# A nanobody against ribosomal protein uL24

A binder at this site had to cover nonpolar side chains while accommodating the charges and exposed backbone around them. The surface belonged to large ribosomal subunit protein uL24 from Planctomycetota, and the binder was a 125-residue nanobody.

Target sequence: MNFRINDEVIVISGASKGHQGKIIKIDRDAKKVIVEGAAKVWKHVRQSQKNPQGGRLSKEMPISASNVMIVDPSTGKPSRIGLRFLQDGSKERFAKQSGTSLGQVSPAKSSRAAK

Starting nanobody: QVQLVESGGGSVQAGGSLRLSCAASGRTSSIISMAWFRQAPGKERENVAVIFIATGSPYYAESVKGRFTISRDNAKNTVYLQMNSLKPEDTAVYYCAATVFDDDSDSPFNWDEYWGQGTQVTVSS

In silico complex, binder last:
């Protein structure tokens, strides 16, 4: 799963279909993401020092990463994420729609520098 | 099902400023993003700026960063392009575009694209 916190995404299937927002949490083991404002449910929480309001609170629930797509920053269209290595051996994400970089995911490695 | 009307184009001397507007009407609640493109005579249409409607996050082509600002007024379904420090090479027809989510589509990505008629910007030296 190639999503990162703060990626702009759109939900393309499921109950939150059509919702656009930023990824605020990623669960890589469950292959789920939380998108700001999506899949809200009410939760009952006990009043405590950490939750002084208690009662019913609205909370975003995780959704399957397969139900979201990144929105390509240079075109504004939904896109899949690709991975590529740069000339210095570093690895970056890119939007397959336009080829626009989404940022580096790993630094250059000596093994990729062709020794 | 989305209509886009640009306004604010015109002629200005180099170093001047213009503000373009793009008003959207129709099924505007499904708009994912709005963008400005431009096309100079004999050249390909190129992206200038994009704004994500839900978050307001902007994107700029490298050639306009620091000079152009895209913004939105969701109550009016309108986006703006503030163009400062204009150069003769900014001369082009400027087009507004919208990417619209269509959840009734059979396509796996479910989006359509709509375009305005364009507005001329001319920057004289």
């Amino acid at each position: 799963m190639n999503f990162r916190i703060n990626d702009e995404v759109i939900v393309i299937s499921g109950a939150s279909k059509g919702h656009q927002g930023k990824i605020i949490k990623i669960d890589r083991d469950a292959k789920k993401v939380i998108v700001e404002g999506a899949a809200k449910v009410w939760k009952h929480v006990r009043q405590s020092q950490k939750n002084p309001q208690g009662g019913r609170l609205s909370k975003e629930m995780p959704i399957s990463a397969s139900n979201v797509m990144i929105v390509d920053p240079s075109t504004g269209k939904p896109s899949r994420i690709g991975l590529r290595f740069l000339q210095d051996g570093s690895k970056e994400r890119f939007a397959k729609q336009s080829g626009t970089s989404l940022g580096q995911v790993s630094p250059a490695k000596s093994s990729r520098a062709a020794k | 099902q989305v209509q886009l009307v640009e306004s604010g184009g015109g002629s200005v001397q180099a170093g001047g400023s213009l503000r373009l507007s793009c008003a959207a009407s129709g099924r505007t609640s499904s708009i994912i993003s709005m963008a400005w493109f431009r096309q100079a005579p004999g050249k390909e249409r190129e992206n200038v700026a994009v704004i994500f409607i839900a978050t307001g996050s902007p994107y700029y082509a490298e050639s306009v960063k620091g000079r152009f600002t895209i913004s939105r007024d969701n109550a009016k379904n309108t986006v703006y392009l503030q163009m400062n420090s204009l150069k003769p090479e900014d001369t082009a027809v400027y087009y507004c575009a919208a990417t619209v989510f269509d959840d009734d589509s059979d396509s796996p990505f479910n989006w359509d694209e709509y375009w305005g008629q364009g507005t001329q910007v001319t920057v004289s030296s």

Every structure and binding effect described here was predicted by computation, not measured. Residues are numbered sequentially along each chain, without an antibody numbering scheme.

In the starting model, the nanobody's CDR1 rested on target Ile10, Gln20, Val71, Gly76 and Pro78. CDR2 reached target Glu8 and the Pro73–Thr75 loop, while CDR3 spanned the surface from target Lys17 to Lys77. Each variant carried mutations in the nanobody and was compared with the incumbent, the best design up to that point.

## CDR2 and CDR3 across the site

The V50P, T99A variant was predicted to perform far worse against the target than the incumbent. Val50 in CDR2 had touched target Thr75, and Thr99 in CDR3 had lain against target Gly76 and Lys77. The variant could not be placed reliably. Proline may have distorted the strand, or alanine may have left a gap, but the effects could not be separated.

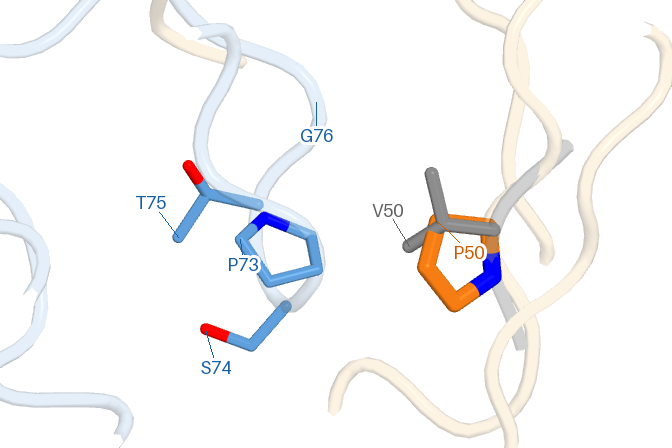
V50P near target Pro73–Gly76, with the variant laid onto the earlier pose, the old side chain in gray, the new in orange and target residues in blue. Only one of the repeated predictions is pictured each time, with dashes for its possible hydrogen bonds; the discussion ignores those that don't recur across predictions.

With S57G and P108S, the predicted hold on the target was looser. Ser57 in CDR2 had hydrogen-bonded to target Glu8, whereas Pro108 in CDR3 had only grazed target Ile12. No dependable binding geometry emerged. Glycine has no hydroxyl to offer a carboxylate, which made it a plausible but unproven cause.

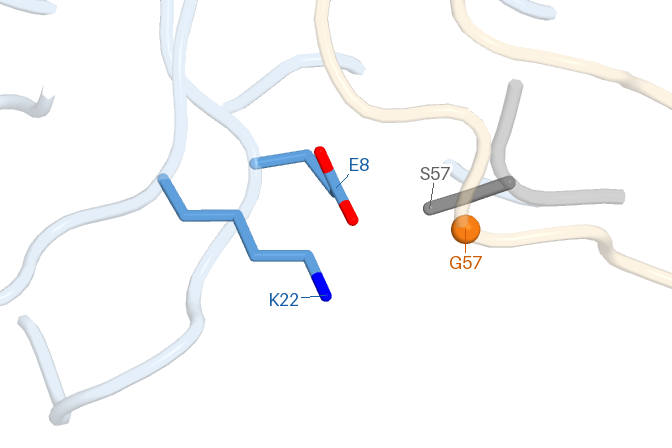
S57G beside target Glu8 and Lys22.

Carrying Y59Q and F101G, the binder was expected to bind much less readily. Tyr59 in CDR2 had covered target Pro73 and Ser74, and Phe101 in CDR3 had covered target Ile10, Lys17 and Gly18. The model found no convincing placement, perhaps because two broad aromatic surfaces disappeared at once.

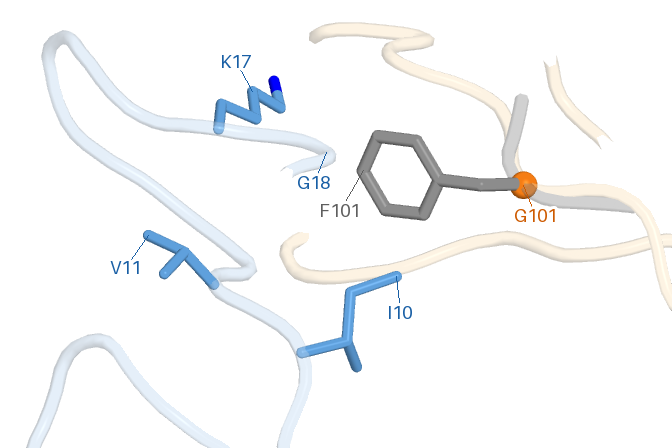
F101G near target Ile10, Val11, Lys17 and Gly18, with the variant laid onto the earlier pose.

In the T99E, P108G variant, modelled recognition was far poorer. The binding geometry again became uncertain. Glutamate might have paired with target Lys77, but it also put a long, charged side chain where threonine had fitted against target Gly76. Glycine may separately have made CDR3 too flexible.

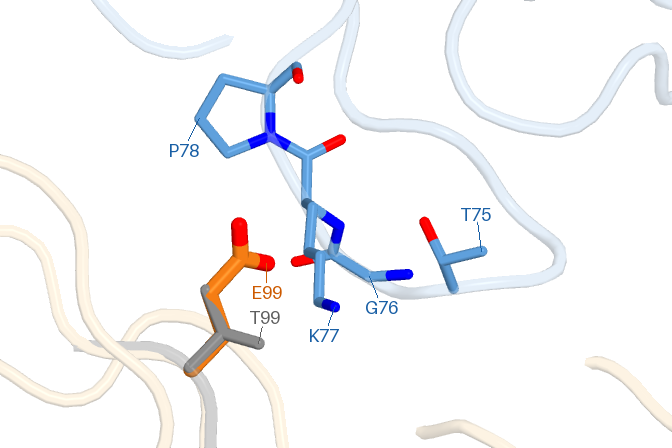
T99E near target Thr75–Pro78, with the variant laid onto the earlier pose.

## CDR3 and its neighbors

Per the model, D102I with P108S probably enhanced recognition, and both mutations were carried forward. Position 102 had no lasting target contact as either residue. Ser108 exchanged proline's marginal touch on target Ile12 for a hydrogen bond from its backbone to target Lys17. Nearby, binder Phe109 gained contacts with target Ile10, Ile12 and Pro78, while Phe101 left Ile10. The loop appeared to have resettled, although this pair alone could not show which mutation was responsible.

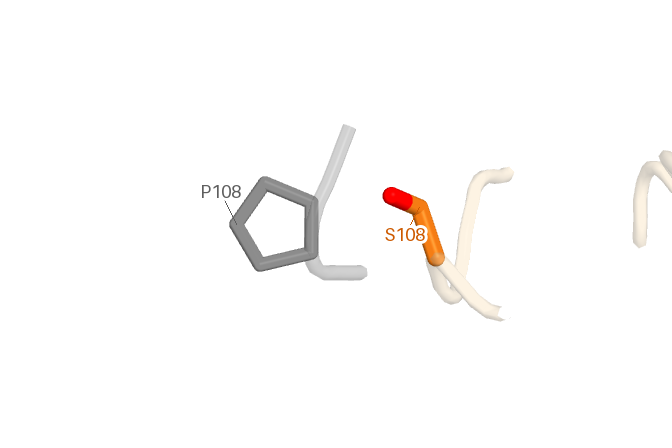
P108S, with the old binder laid onto the new pose and no target residue close enough to be drawn.

The F109W mutant looked like an improvement in the prediction and became the incumbent. Phenylalanine had touched target Ile10, Ile12, Met69 and Pro78. Tryptophan kept all but Ile10, while binder Phe101 picked up Ile10 and Ile12, and Val50 reached target Ser74. The larger ring probably filled this hydrophobic patch better in concert with Phe101.

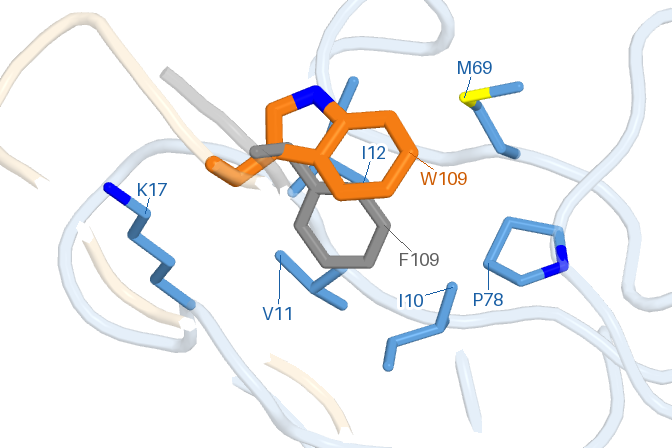
F109W among target Ile10, Val11, Ile12, Lys17, Met69 and Pro78.

The Y59D variant was computed to perform worse than the incumbent. Tyrosine had lain across target Pro73 and Ser74, but aspartate reached only Pro73. A short, strongly hydrated carboxylate was probably a poor substitute for a flat ring against proline.

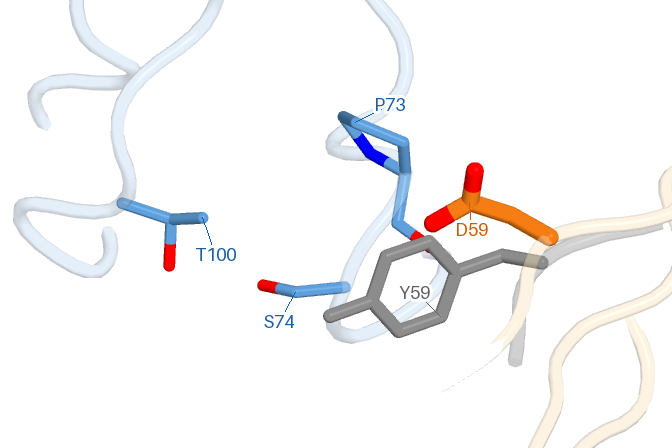
Y59D near target Pro73, Ser74 and Thr100.

F101Y together with D106G loosened the predicted hold. Tyr101 kept target Ile10, Lys17 and Gly18 but lost Ile12, while position 106 only brushed Lys17 before and after. Binder Ile31 and Ile32 also lost their contacts with target Gln20, and Val50 left target Ser74. Suspicion fell on the added hydroxyl, although the glycine could have contributed.

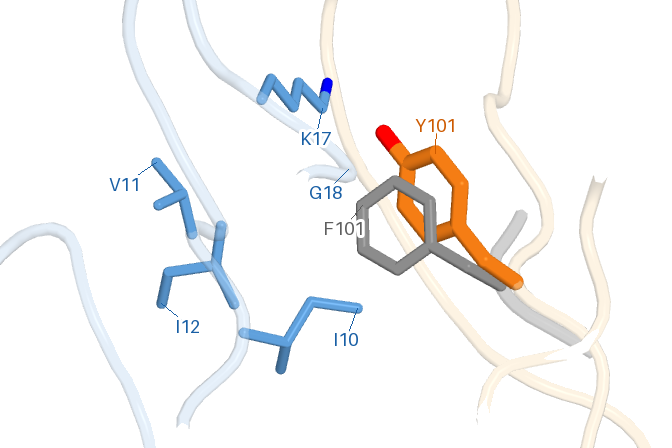
F101Y among target Ile10, Val11, Ile12, Lys17 and Gly18.

After the reversion S108P, the binder was expected to bind less readily. The backbone hydrogen bonds from binder positions 108 and 105 to target Lys17 both vanished, and added packing between binder Glu113 and target Lys77 did not compensate. Proline's constrained backbone probably kept the loop from fitting around Lys17. This supported serine's part in the earlier gain and pointed to S57G as the liability when those two were paired.

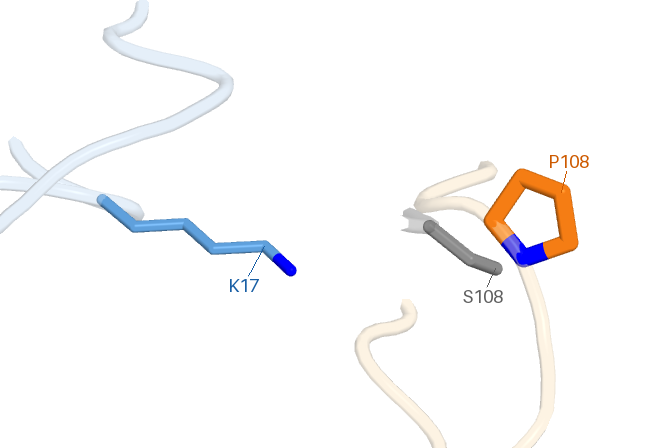
S108P beside target Lys17.

In the D103W variant, predicted recognition was far poorer. Asp103 in CDR3 had packed against target Lys17 and formed a salt bridge with it. Tryptophan touched both Lys17 and Gly18 but could not pair with the charge, and binder Ser105 lost its backbone bond to Lys17. Binder Glu113 again gained packing on target Lys77. Extra surface apparently could not replace the ion pair.

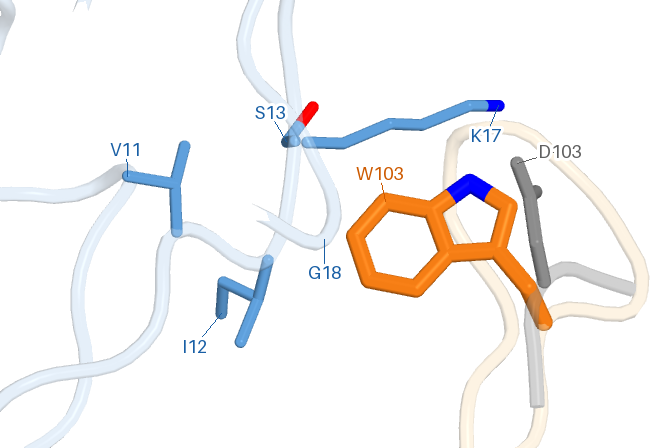
D103W near target Val11, Ile12, Ser13, Lys17 and Gly18.

## The aromatic contacts

According to the model, F52I with W111D probably impaired recognition severely. Phe52 in CDR2 had rested on target Glu8, Val71 and Pro73, and Trp111 in CDR3 on target Lys77 and Pro78. The variant had no trustworthy pose. Either ring may have been needed, and any attraction between aspartate and Lys77 evidently fell short.

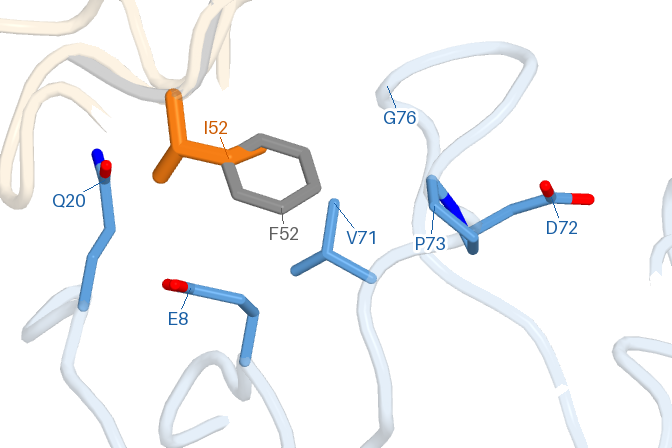
F52I near target Glu8, Gln20, Val71–Pro73 and Gly76, with the variant laid onto the earlier pose.

The F101V mutant looked like a large step backward in the prediction. Phenylalanine had spanned target Ile10, Ile12, Lys17 and Gly18, whereas valine reached only Ile10. Binder Ile31 also lost its backbone hydrogen bond to target Gln20. Hydrophobicity alone seemed insufficient without the ring's reach.

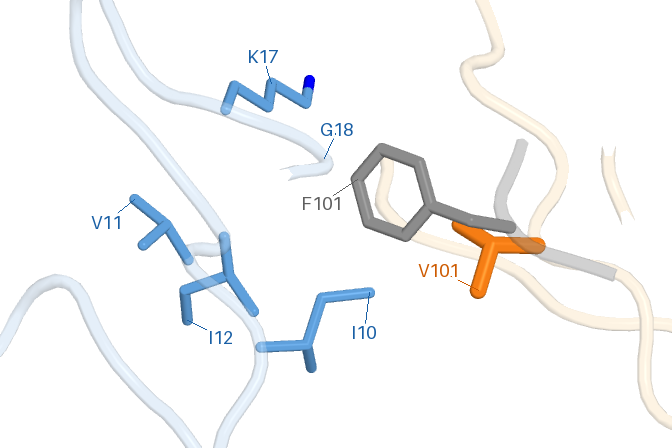
F101V near target Ile10, Val11, Ile12, Lys17 and Gly18.

The D103W, W111F variant was predicted to perform far worse than the incumbent. Trp103 again gave up the salt bridge to target Lys17, while Phe111 retained tryptophan's partners, target Lys77 and Pro78. Binder Ile32 left target Val71, and Phe101 left Lys17. Because D103W had been so costly alone, the result said little about W111F.

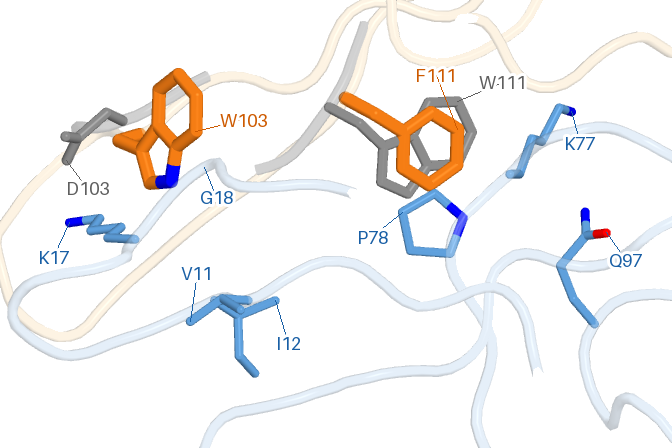
W111F and D103W with target Val11, Ile12, Lys17, Gly18, Lys77, Pro78 and Gln97.

With Y59H, the computed hold was neither tighter nor looser, and tyrosine stayed. Histidine preserved the packing on target Pro73 and Ser74 and added a hydrogen bond to the Pro73 backbone. Set beside Y59D, this suggested that a ring covering both residues mattered more than an extra polar bond.

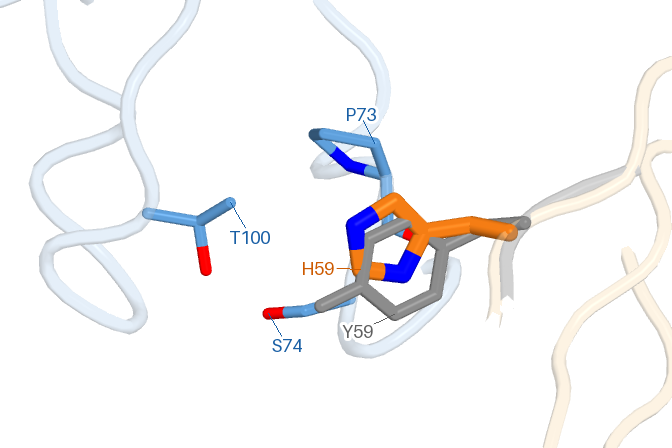
Y59H near target Pro73, Ser74 and Thr100.

## Around the target's Pro73 loop and Ile12 patch

Given S33T and T99S, the binder was expected to bind much less readily. Thr33 in CDR1 kept serine's packing and hydrogen bond to the backbone of target Gly76. Ser99 traded packing on target Lys77 for another bond to that backbone, and binder Val50 left target Ser74. These modest shifts did not explain so large a loss, although the fit may have been sensitive to single methyl groups.

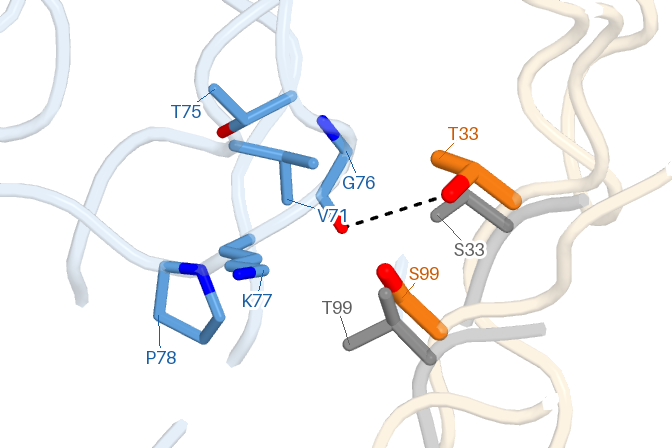
T99S and S33T near target Val71 and Thr75–Pro78.

In the variant with F101Y alone, modelled recognition was poorer. Tyrosine again kept target Ile10, Lys17 and Gly18 but lost Ile12, and binder Val50 left target Ser74. D106G was therefore not needed to explain the earlier decline. The hydroxyl probably shifted the ring away from its nonpolar partner.

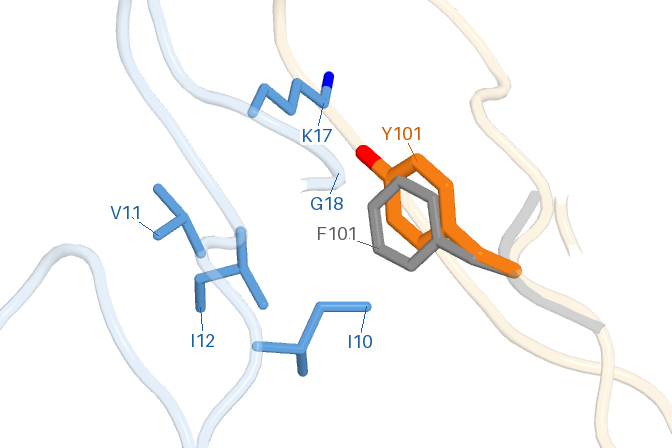
F101Y alone, with target Ile10, Val11, Ile12, Lys17 and Gly18.

Per the model, E113Q probably left recognition intact, and the incumbent was retained. Glu113 in CDR3 had formed a salt bridge with target Lys77, whereas glutamine only skimmed target Thr75 and Lys77. New hydrogen bonds joined the binder's Ala54 backbone to target Gln20 and binder Thr99 to the target's Gly76 backbone. Either these compensated or the ion pair had contributed little.

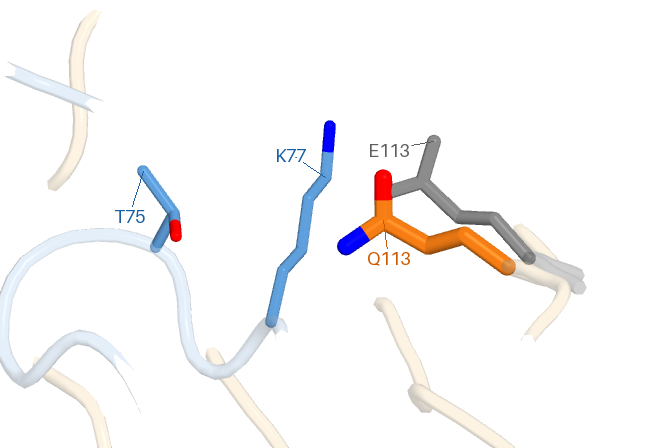
E113Q beside target Thr75 and Lys77.

The I32K, W109L mutant looked like a major setback in the prediction. Ile32 in CDR1 had sat among target Ile10, Gln20, Val71 and Pro78, and Trp109 had covered target Ile12, Met69 and Pro78. No reliable complex was obtained. A charge in largely nonpolar surroundings and a smaller side chain at 109 were both plausible causes.

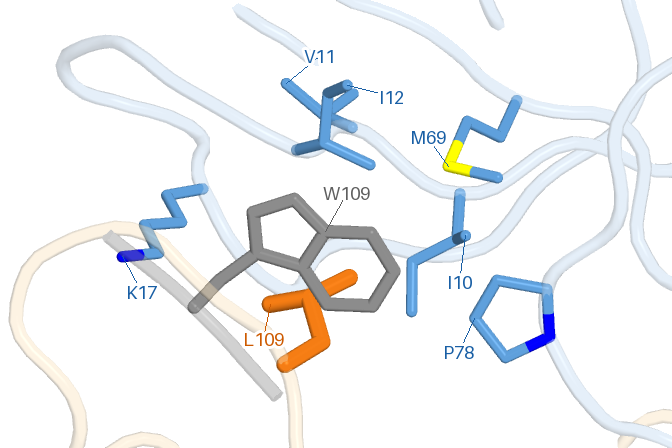
W109L among target Ile10, Val11, Ile12, Lys17, Met69 and Pro78.

The V50L, E113Q variant was predicted to perform better than the incumbent, and both mutations were kept. Leu50 packed against target Pro73, where valine had touched Ser74 and Thr75. Gln113 replaced the salt bridge with a hydrogen bond to the target's Thr75 backbone. Binder framework residue Asn47 gained packing on target Ser74, the Ala54 and Thr99 bonds reappeared, and Ile32 left target Ile10. Since E113Q alone had been neutral, leucine's longer reach probably supplied the gain, possibly with help from glutamine.

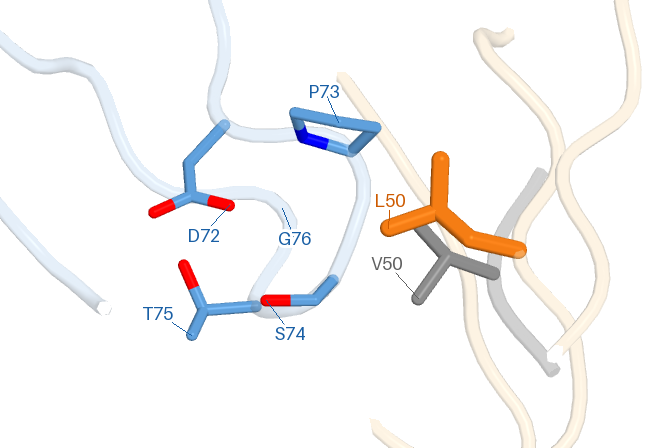
V50L beside target Asp72–Gly76.

## What the target asked of a binder

That variant was the best overall, carrying V50L, D102I, P108S, F109W and E113Q. It was predicted to bind far better than the starting nanobody, with a confidently modelled interface.

Final nanobody: QVQLVESGGGSVQAGGSLRLSCAASGRTSSIISMAWFRQAPGKERENVALIFIATGSPYYAESVKGRFTISRDNAKNTVYLQMNSLKPEDTAVYYCAATVFIDDSDSSWNWDQYWGQGTQVTVSS

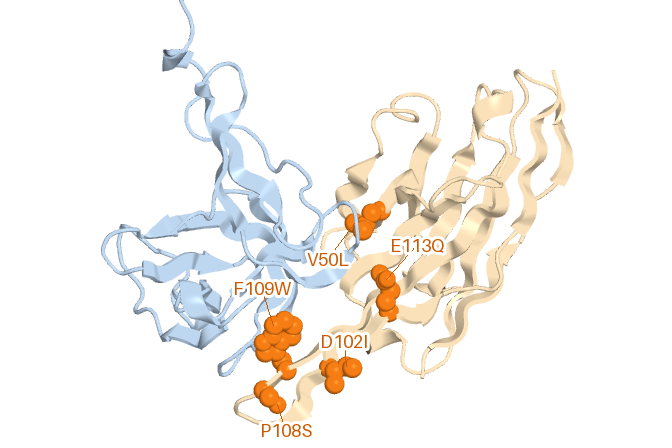
The whole final complex, with the target in pale blue, the binder in pale orange and side chains that differ from the start as orange spheres.

The predictions favored large hydrophobic rings over the target's Ile10, Ile12, Met69 and Pro78 patch, specifically binder Phe101 and Trp109. At target Lys17, they favored a carboxylate at binder position 103 and serine at 108, with the loop backbone free to hydrogen-bond. Against target Pro73, they favored a ring at 59, either tyrosine or histidine, and leucine at 50, at least alongside Gln113. The salt bridge to target Lys77 appeared dispensable.

Binder Ile32, Phe52 and Trp111 supplied further nonpolar packing. Small hydroxyl side chains served target Glu8 (binder Thr55 and Ser57) and the Gly76 backbone (binder Ser33 and Thr99). Apart from Thr55, which was never mutated, these were changed only in pairs, so keeping them was prudent although their individual importance remained unresolved.

The predictions disfavored shrinking Phe101 or adding a hydroxyl to it, placing aspartate at 59, restoring proline at 108, and trading the Asp103 charge for bulk.